# Designing a nanobody against an HPr family protein

The target is an HPr family phosphocarrier protein from Coprococcus catus.

Target sequence: MISAQVTIHTPHGLHLRPAGELAEEALKYRCRVSLAHGDKEISAKSLLGILSLCIRQDTEITVVCDGMDEQEALEGMVQFIEHL

Starting nanobody, numbered sequentially along its chain: QVQLVESGGGLVQAGGSLRLSCAASGSISSIDNMGWYRQAPGKQRDFLAVIFKSGTTAYADSVKGRFTISRDNAKNTAYLQMNSLKVEDTAVYYCAARELYRPGYRYWGQGTQVTVSS

Backbone model:
């Protein structure tokens, strides 16, 4: 299991469009990919899960990857999030 | 066409510290992250730490709290500060770099030997 803290800079946070793009990126990886904020941790492969976090602009979240391709997943997810 | 050159390896006593450097050169404008790995004889290459151009970092659990990765973006150089070294940290340490939007491919350095004696 590996994790990183990243900040969401998109003007309206993780609203429908960036949340959908994020879920599509997470689905490229075989391992578990989770997003955590506060007391919540949800699957990054679930659009409804991502939206349930209600992430606003300039919010720090944690990306957690756990499985066989966890390193590739972490690097891909962090790169994707930081270039939304 | 990226070259990575590690330096700073050597012999150190247990409990000691070392700082490794990895200088990147060539077509470096697209490098997004740099990382450190190690390989002990007869073992697989293990991930240690990664740092992104943004400053975002991640660490393997085995080195959290003892190792710190950093980078100087102007010099395209990554550093690994290794504290509280143990005999188990004896390995060849490799630098790696990965380009933005080029999944699955890493550039590798030649490796630098770190030997921790008791």
């Amino acid at each position: 299991m590996i994790s990183a803290q990243v900040t969401i800079h998109t003007p309206h946070g993780l609203h429908l469009r960036p949340a959908g793009e994020l879920a599509e990126e997470a689905l490229k990886y075989r391992c578990r990919v989770s997003l955590a904020h506060g007391d919540k941790e949800i699957s990054a492969k679930s659009l409804l899960g991502i939206l349930s976090l209600c992430i606003r602009q300039d919010t720090e979240i944690t990306v957690v990857c756990d499985g066989m391709d966890e390193q590739e997943a972490l690097e891909g997810m962090v790169q994707f999030i930081e270039h939304l | 066409q990226v070259q990575l050159v590690e330096s700073g390896g050597g012999l150190v006593q247990a409990g000691g510290s070392l700082r490794l450097s990895c200088a990147a050169s060539g077509s470096i404008s697209s490098i997004d992250n740099m990382g450190w790995y190690r390989q002990a004889p007869g073992k697989q290459r293990d991930f240690l730490a990664v740092i992104f151009k943004s400053g975002t970092t991640a660490y393997a659990d085995s080195v959290k709290g003892r190792f710190t990765i950093s980078r100087d973006n102007a010099k395209n150089t990554a550093y690994l500060q290794m504290n509280s070294l143990k005999v188990e940290d004896t390995a060849v340490y490799y630098c790696a770099a990965r380009e933005l939007y080029r999944p699955g491919y890493r550039y590798w350095g030649q490796g630098t030997q770190v030997t921790v004696s008791s």

Every structure and binding outcome here is a computational prediction, and none has been measured.

## CDR2 against strand and helix

We begin with valine in place of Ala58, a residue in the nanobody's CDR2 loop that rests against Ile2 on a target strand. This design is expected to be a weaker binder than the start. Valine keeps that contact and reaches target Leu74, while the backbone of binder Gly104 gains a hydrogen bond to target Glu72. The added contacts don't explain the decline, though a branched side chain may sit awkwardly here.

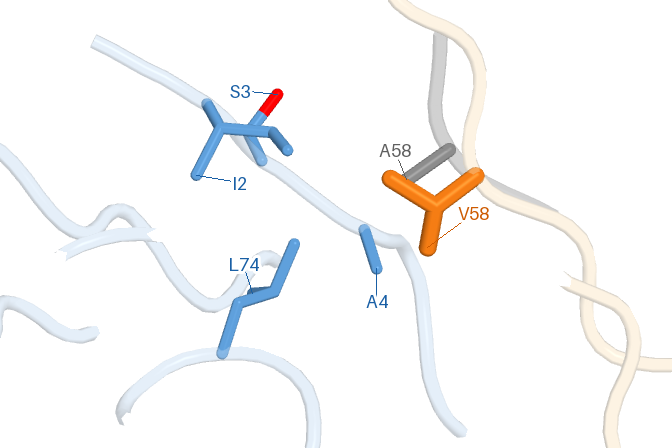
Valine in place of Ala58 near target Ile2 and Leu74, with the old side chain gray, the new one orange and target residues blue. Throughout, dashed lines are the polar contacts of just the one model drawn; a bond that most other predictions lack is treated as absent in the text.

Round two tries tryptophan in place of Thr56. On the target's helix, this threonine touches Val78 and hydrogen-bonds to Glu82. The substitution is predicted to be very damaging, and no reliable bound arrangement emerges. A large ring probably cannot stand in for a compact side chain that offers both a methyl and a hydroxyl.

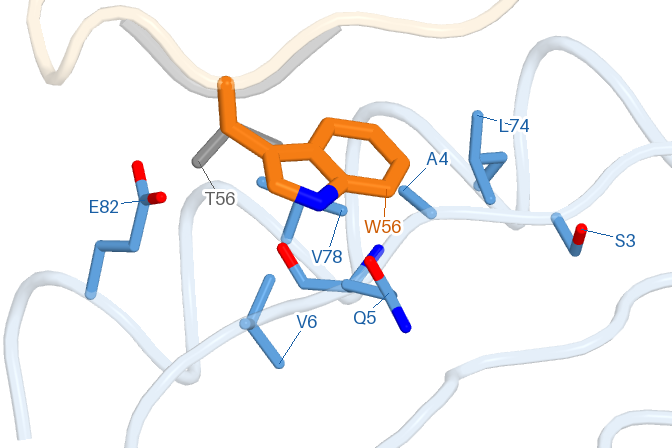
Tryptophan in place of Thr56, overlaid on the earlier pose near target Val78 and Glu82.

Next comes leucine in place of Phe52, whose ring lies across target Glu75 and Val78. It is expected to hurt badly, leaving the nanobody's placement uncertain. Leucine is hydrophobic too, but it may lack the broad, flat face needed to cover this stretch of helix.

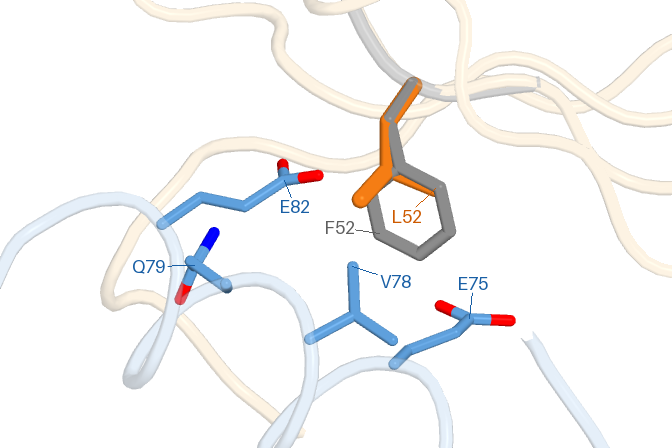
Leucine in place of Phe52, overlaid on the earlier pose beside target Glu75 and Val78.

## Around the target's Glu75

In round four we put lysine in place of Arg98, a CDR3 residue that leans on target Glu75 and forms a salt bridge with it. This is predicted to improve binding, and the design becomes the current lead.

Lysine keeps the bridge, and contacts shift elsewhere. Binder Ala58 meets target Ala4, and backbone hydrogen bonds join binder Tyr59 to target Ser3 and binder Asp61 to target Met1. Meanwhile, binder Asp32 and Leu100 let go of target Gln79, and Leu100 also leaves target His83. The slimmer cation may let the nanobody settle toward the target's first strand.

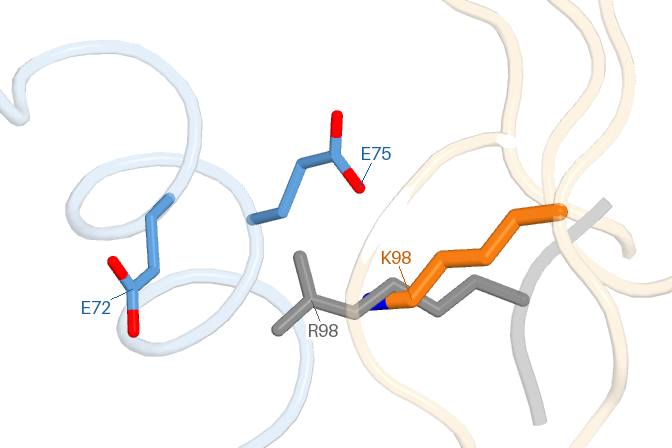
Lysine in place of Arg98, with target Glu72 and Glu75.

Round five combines isoleucine in place of Phe52, glycine in place of Ser54, isoleucine in place of Thr56 and phenylalanine in place of Tyr59. The first three original residues cover target Glu75, Val78 and Glu82, while Tyr59 pairs with target Ser3. We get what is expected to be a much weaker binder, with no dependable docking. Losing the ring at 52 and the hydroxyls that bond to Glu82 is a plausible cause, but we cannot apportion the blame.

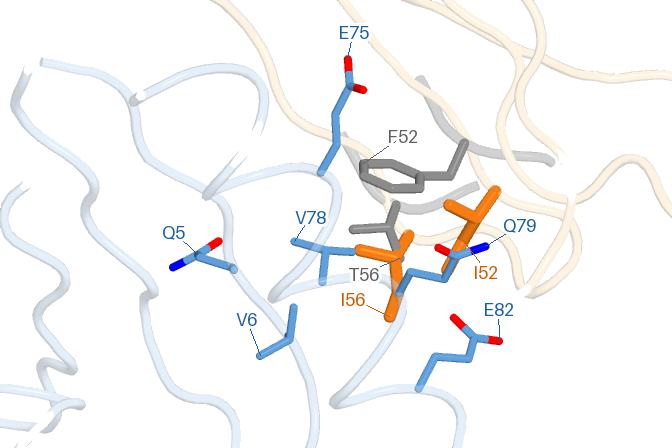
Isoleucine in place of both Phe52 and Thr56, near target Glu75, Val78 and Glu82.

Now consider isoleucine in place of Lys98, the lead's salt-bridge partner for target Glu75. This is predicted to impair binding severely. The nanobody shifts, and isoleucine only grazes target Glu75 and Gln79. Binder Arg106 bridges to Glu75 instead and binder Asp32 returns to Gln79, but binder Asn33 loses its hydrogen bond to Glu75, and binder Ala58 leaves target Ala4 and Leu74. A positive charge at 98 seems to anchor the pose in a way that Arg106 cannot.

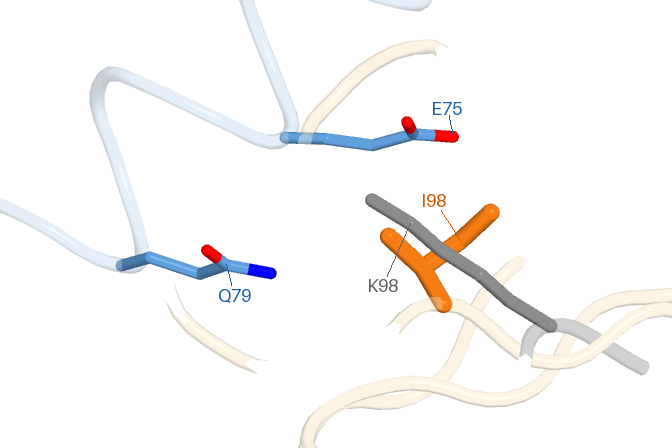
Isoleucine in place of Lys98, beside target Glu75 and Gln79.

Round seven brings threonine in place of Val50, a CDR2 residue in faint contact with target Glu75. The substitution is expected to help, and we carry it forward alongside Lys98. Threonine's contact is just as faint, and binder Asn33 loses its bond to Glu75, so the contacts don't account for the gain. Perhaps a hydroxyl on a valine-sized side chain is comfortable near the carboxylate.

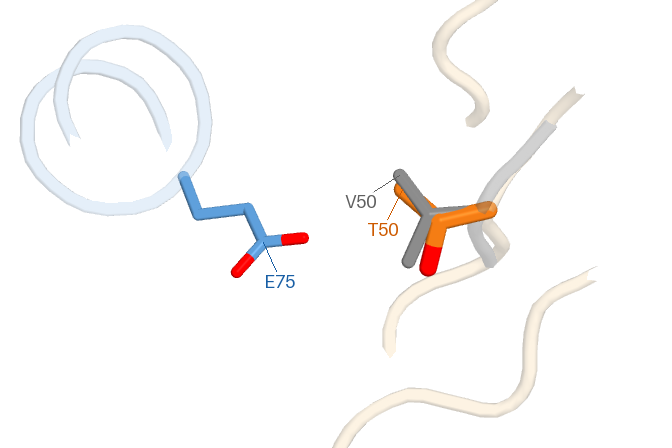
Threonine in place of Val50, next to target Glu75.

## The strand edge and CDR3

For round eight we try tyrosine in place of Thr57, which skims target Ser3, Ala4 and Gln5. This is expected to reduce affinity. Tyrosine still brushes Ser3 and Ala4, but binder Tyr59 loses its backbone bond to Ser3. Binder Ala58 trades target Ala4 and Leu74 for Ile2, and binder Leu100 regains target His83. The bulky ring may be prying the loop off the strand.

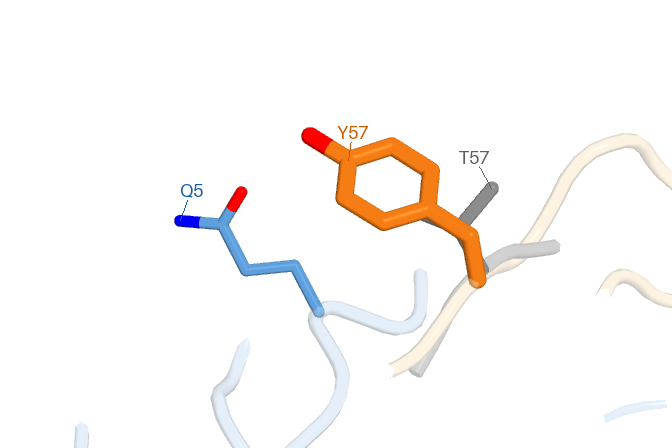
Tyrosine in place of Thr57, near target Gln5.

Over in CDR3, we put tryptophan in place of Tyr105, which in the current lead both lies against target Glu75 and hydrogen-bonds to it. The substitution is predicted to impair binding. Tryptophan makes only a glancing contact, with target Gln71. Binder Asn33 and Lys98 gain contacts with Glu75, but binder Asp32 also brings its negative charge close. The larger ring apparently cannot reproduce tyrosine's hold.

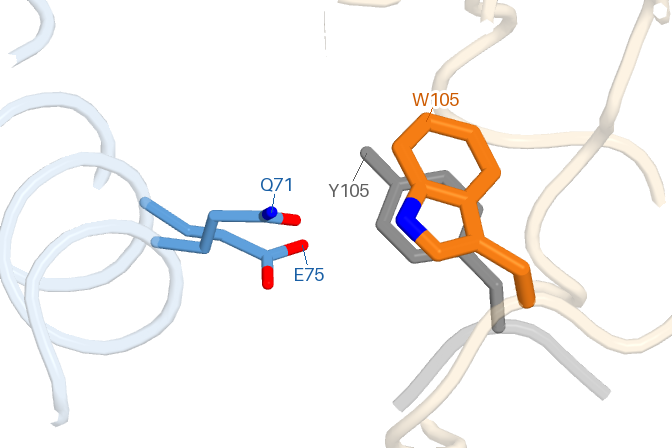
Tryptophan in place of Tyr105, with target Gln71 and Glu75.

Round ten tests leucine in place of the same Tyr105, the aromatic partner of target Glu75. Here the expected result is a far weaker binder. Leucine finds no lasting contact with the target, although binder Arg106 bridges to Glu75 and binder Leu100 meets target Gln79. Together, these rounds suggest that tyrosine's reach and hydroxyl matter more than hydrophobic bulk.

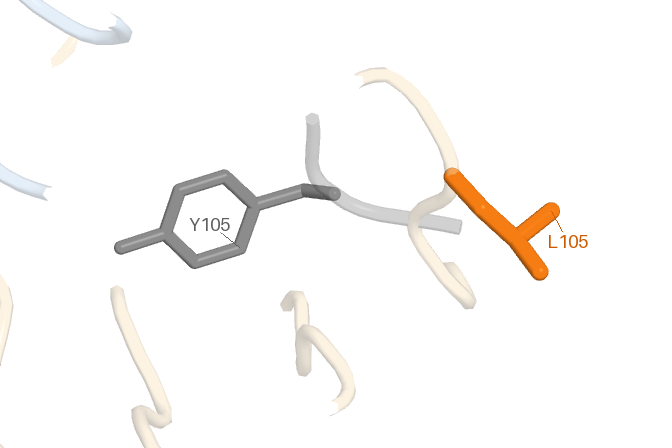
Leucine in place of Tyr105, with the old binder overlaid on the new pose and no target residue close enough to draw.

## CDR2 and its neighboring loops

We return to the ring covering target Glu75 and Val78, with tyrosine in place of Phe52. The extra hydroxyl is predicted to be highly damaging. Tyrosine keeps both contacts, yet binder Ala58 loses target Ala4 and Leu74, and binder Tyr105 loses its bond to Glu75. Binder Asn33 and Lys98 gain contacts with that glutamate, while the like-charged binder Asp32 draws near it. Making room for the hydroxyl probably disturbs the surrounding fit.

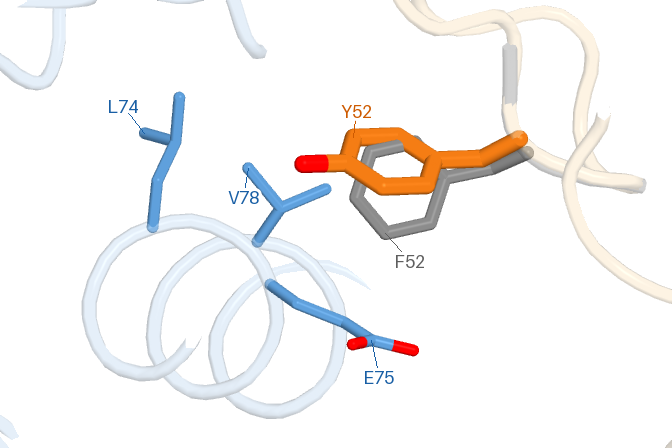
Tyrosine in place of Phe52, among target Leu74, Glu75 and Val78.

Round twelve combines arginine in place of Ser30, proline in place of Asn33, valine in place of Thr50 and glycine in place of Ala58. Ser30, in CDR1, has no stable target contact, Asn33 and Thr50 graze target Glu75, and Ala58 rests on target Ala4 and Leu74. The set is predicted to be tolerated, with little net change, so the lead stays.

Arg30 remains out of contact, Pro33 presses against Glu75, and Val50 and Gly58 touch the target lightly. Binder Tyr105 leaves Glu75, while binder Arg106 bridges to it and binder Tyr37 settles against target Gln71. Gains and losses may simply cancel.

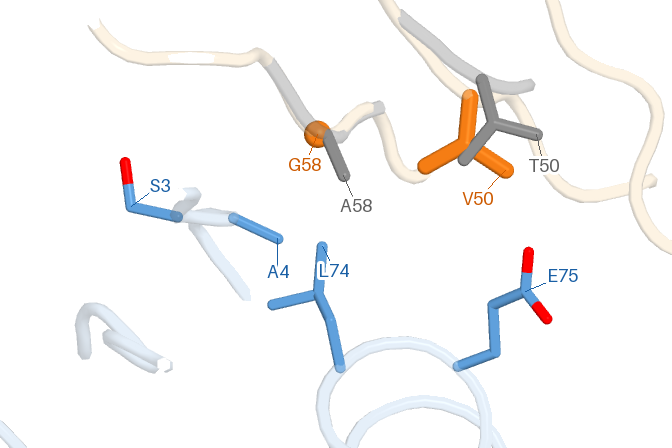
Glycine in place of Ala58 and valine in place of Thr50, near target Ser3, Ala4, Leu74 and Glu75.

Next is serine in place of Ala58, whose methyl sits against target Ala4 and Leu74. This is expected to hurt greatly, and the complex cannot be modelled with assurance. A hydroxyl is probably costly to bury against these nonpolar residues. Recalling valine, we can infer that the site prefers something both tiny and nonpolar.

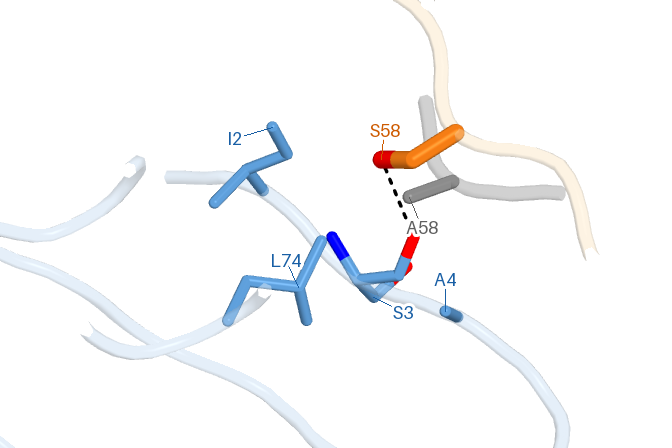
Serine in place of Ala58, beside target Ile2, Ala4 and Leu74.

Round fourteen puts leucine in place of Thr56, the partner of target Val78 and Glu82. Affinity is expected to fall sharply, and no trustworthy binding mode appears. Leucine might suit Val78, but it is bigger than threonine and cannot hydrogen-bond to Glu82 through its side chain.

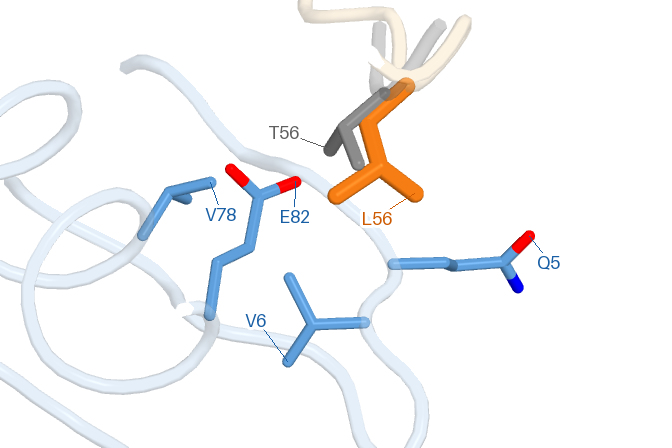
Leucine in place of Thr56, near target Val78 and Glu82.

We then combine leucine in place of Phe52, glutamate in place of Ser54, arginine in place of Thr56 and valine in place of Tyr105. The original residues all grip the target's helix, at Glu75, Val78 and Glu82. The combination is predicted to be severely damaging, with its docking unresolved. Glu54 could repel target Glu82, but leucine at 52 was already harmful alone, so we cannot separate the causes.

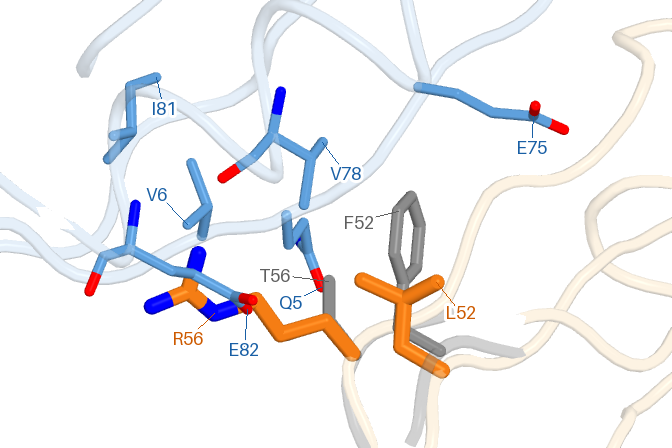
Arginine in place of Thr56 and leucine in place of Phe52, overlaid on the earlier pose near target Glu75, Val78 and Glu82.

Round sixteen has histidine in place of Asn33, tyrosine in place of both Thr56 and Thr57, and serine in place of Tyr59. Asn33 grazes target Glu75, Thr56 holds target Val78 and Glu82, and the other two run along the target's first strand. This is expected to be a far weaker binder, and it finds no convincing placement. Adjacent large rings could crowd CDR2, though no single substitution is isolated.

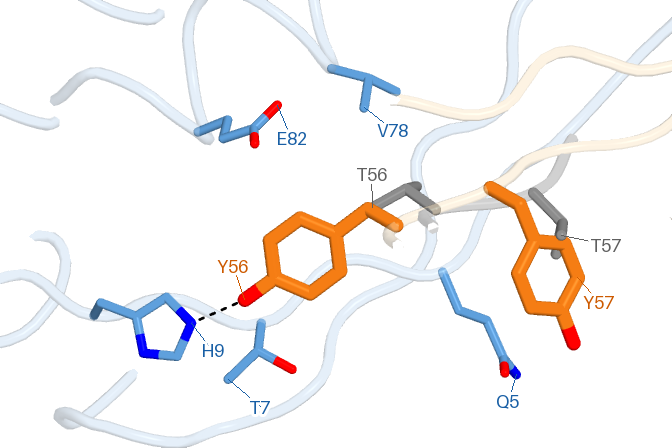
Tyrosine in place of Thr56 and Thr57, near target Gln5, Val78 and Glu82.

Round seventeen revisits leucine in place of Phe52, over target Glu75 and Val78, now in a lead carrying Lys98 and Thr50. It is predicted to impair binding heavily, again without a reliable complex. The apparent need for phenylalanine's flat ring persists in this background.

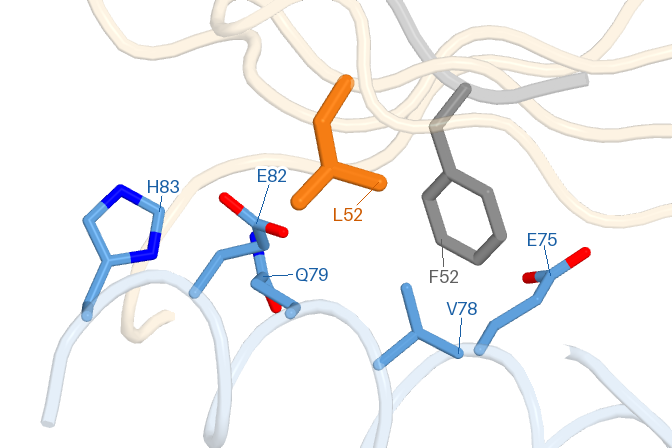
Leucine in place of Phe52, with target Glu75, Val78 and Gln79.

In round eighteen we try valine in place of Thr50, glycine in place of both Thr57 and Ala58, and threonine in place of Gly104. Thr50 brushes target Glu75, Thr57 skims the target strand, Ala58 meets target Ala4 and Leu74, and Gly104 has no regular partner. Together they are expected to enhance affinity, giving us a new lead with all four.

Val50 now sits firmly against Glu75, and binder Asn33 recovers its hydrogen bond there. The glycines touch the strand only lightly, and Thr104 stays clear of the target. Trimming side chains may help CDR2 nestle in, but no one substitution earns the credit, especially since Val50 and Gly58 also appeared in the neutral twelfth round.

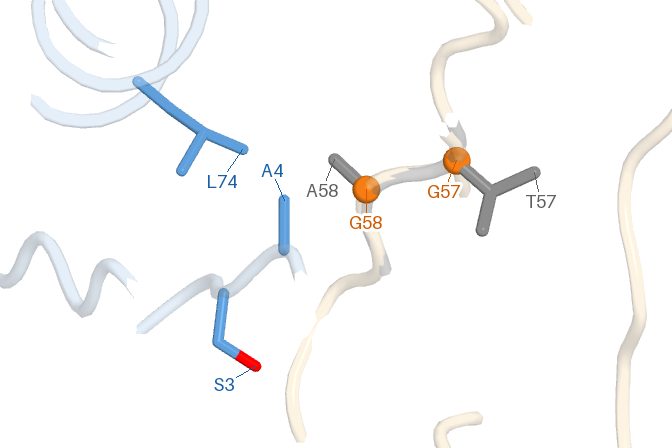
Glycine in place of Ala58 and Thr57, beside target Ser3, Ala4 and Leu74.

Round nineteen introduces arginine in place of Val50, which lies against target Glu75. It is expected to hurt substantially, and no credible bound pose results. Despite the attractive charge, arginine is probably too long for a space that accepts valine or threonine.

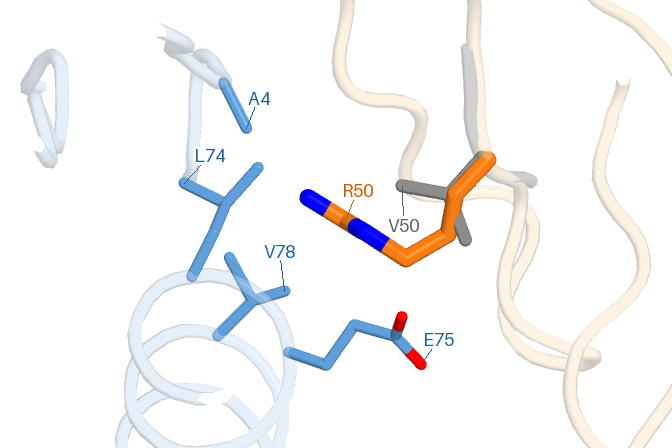
Arginine in place of Val50, overlaid on the earlier pose near target Leu74, Glu75 and Val78.

## The whole interface

The best design comes from round eighteen and is expected to be a much stronger binder than the start, with a confidently modelled interface. It carries Gly57, Gly58, Lys98 and Thr104, with position 50 back at its original valine.

Its sequence: QVQLVESGGGLVQAGGSLRLSCAASGSISSIDNMGWYRQAPGKQRDFLAVIFKSGTGGYADSVKGRFTISRDNAKNTAYLQMNSLKVEDTAVYYCAAKELYRPTYRYWGQGTQVTVSS

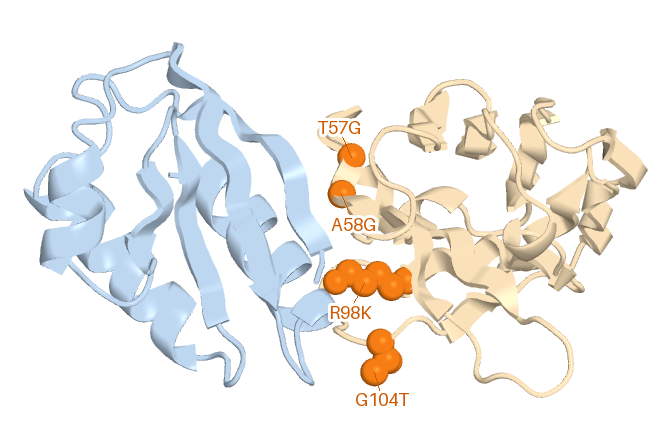
The final complex, with the target pale blue, the binder pale orange and side chains that differ from the start as orange spheres.

So what does this target want? The predictions favor a binder built around target Glu75, with a salt bridge from Lys98, hydrogen bonds from Tyr105 and Asn33, and close contact from a compact residue such as Val50. Along that helix, they favor binder Phe52 covering target Glu75 and Val78, and the small hydroxyl-bearing Ser54 and Thr56 bonding to target Glu82.

At the target's first strand, they favor little or no side chain at binder positions 57 and 58, with Tyr59 and Asp61 pairing backbone to backbone with target Ser3 and Met1. The nanobody's framework adds support that was never varied: Tyr37 bonds to target Gln71, Lys64 bonds to target Ser3, and Phe47 touches target Ile2 and Gln71.

The predictions argue against bulk at binder positions 50, 56 and 57, a hydroxyl or branch at 58, losing the charge at 98, and replacing Phe52 or Tyr105, even with another aromatic residue.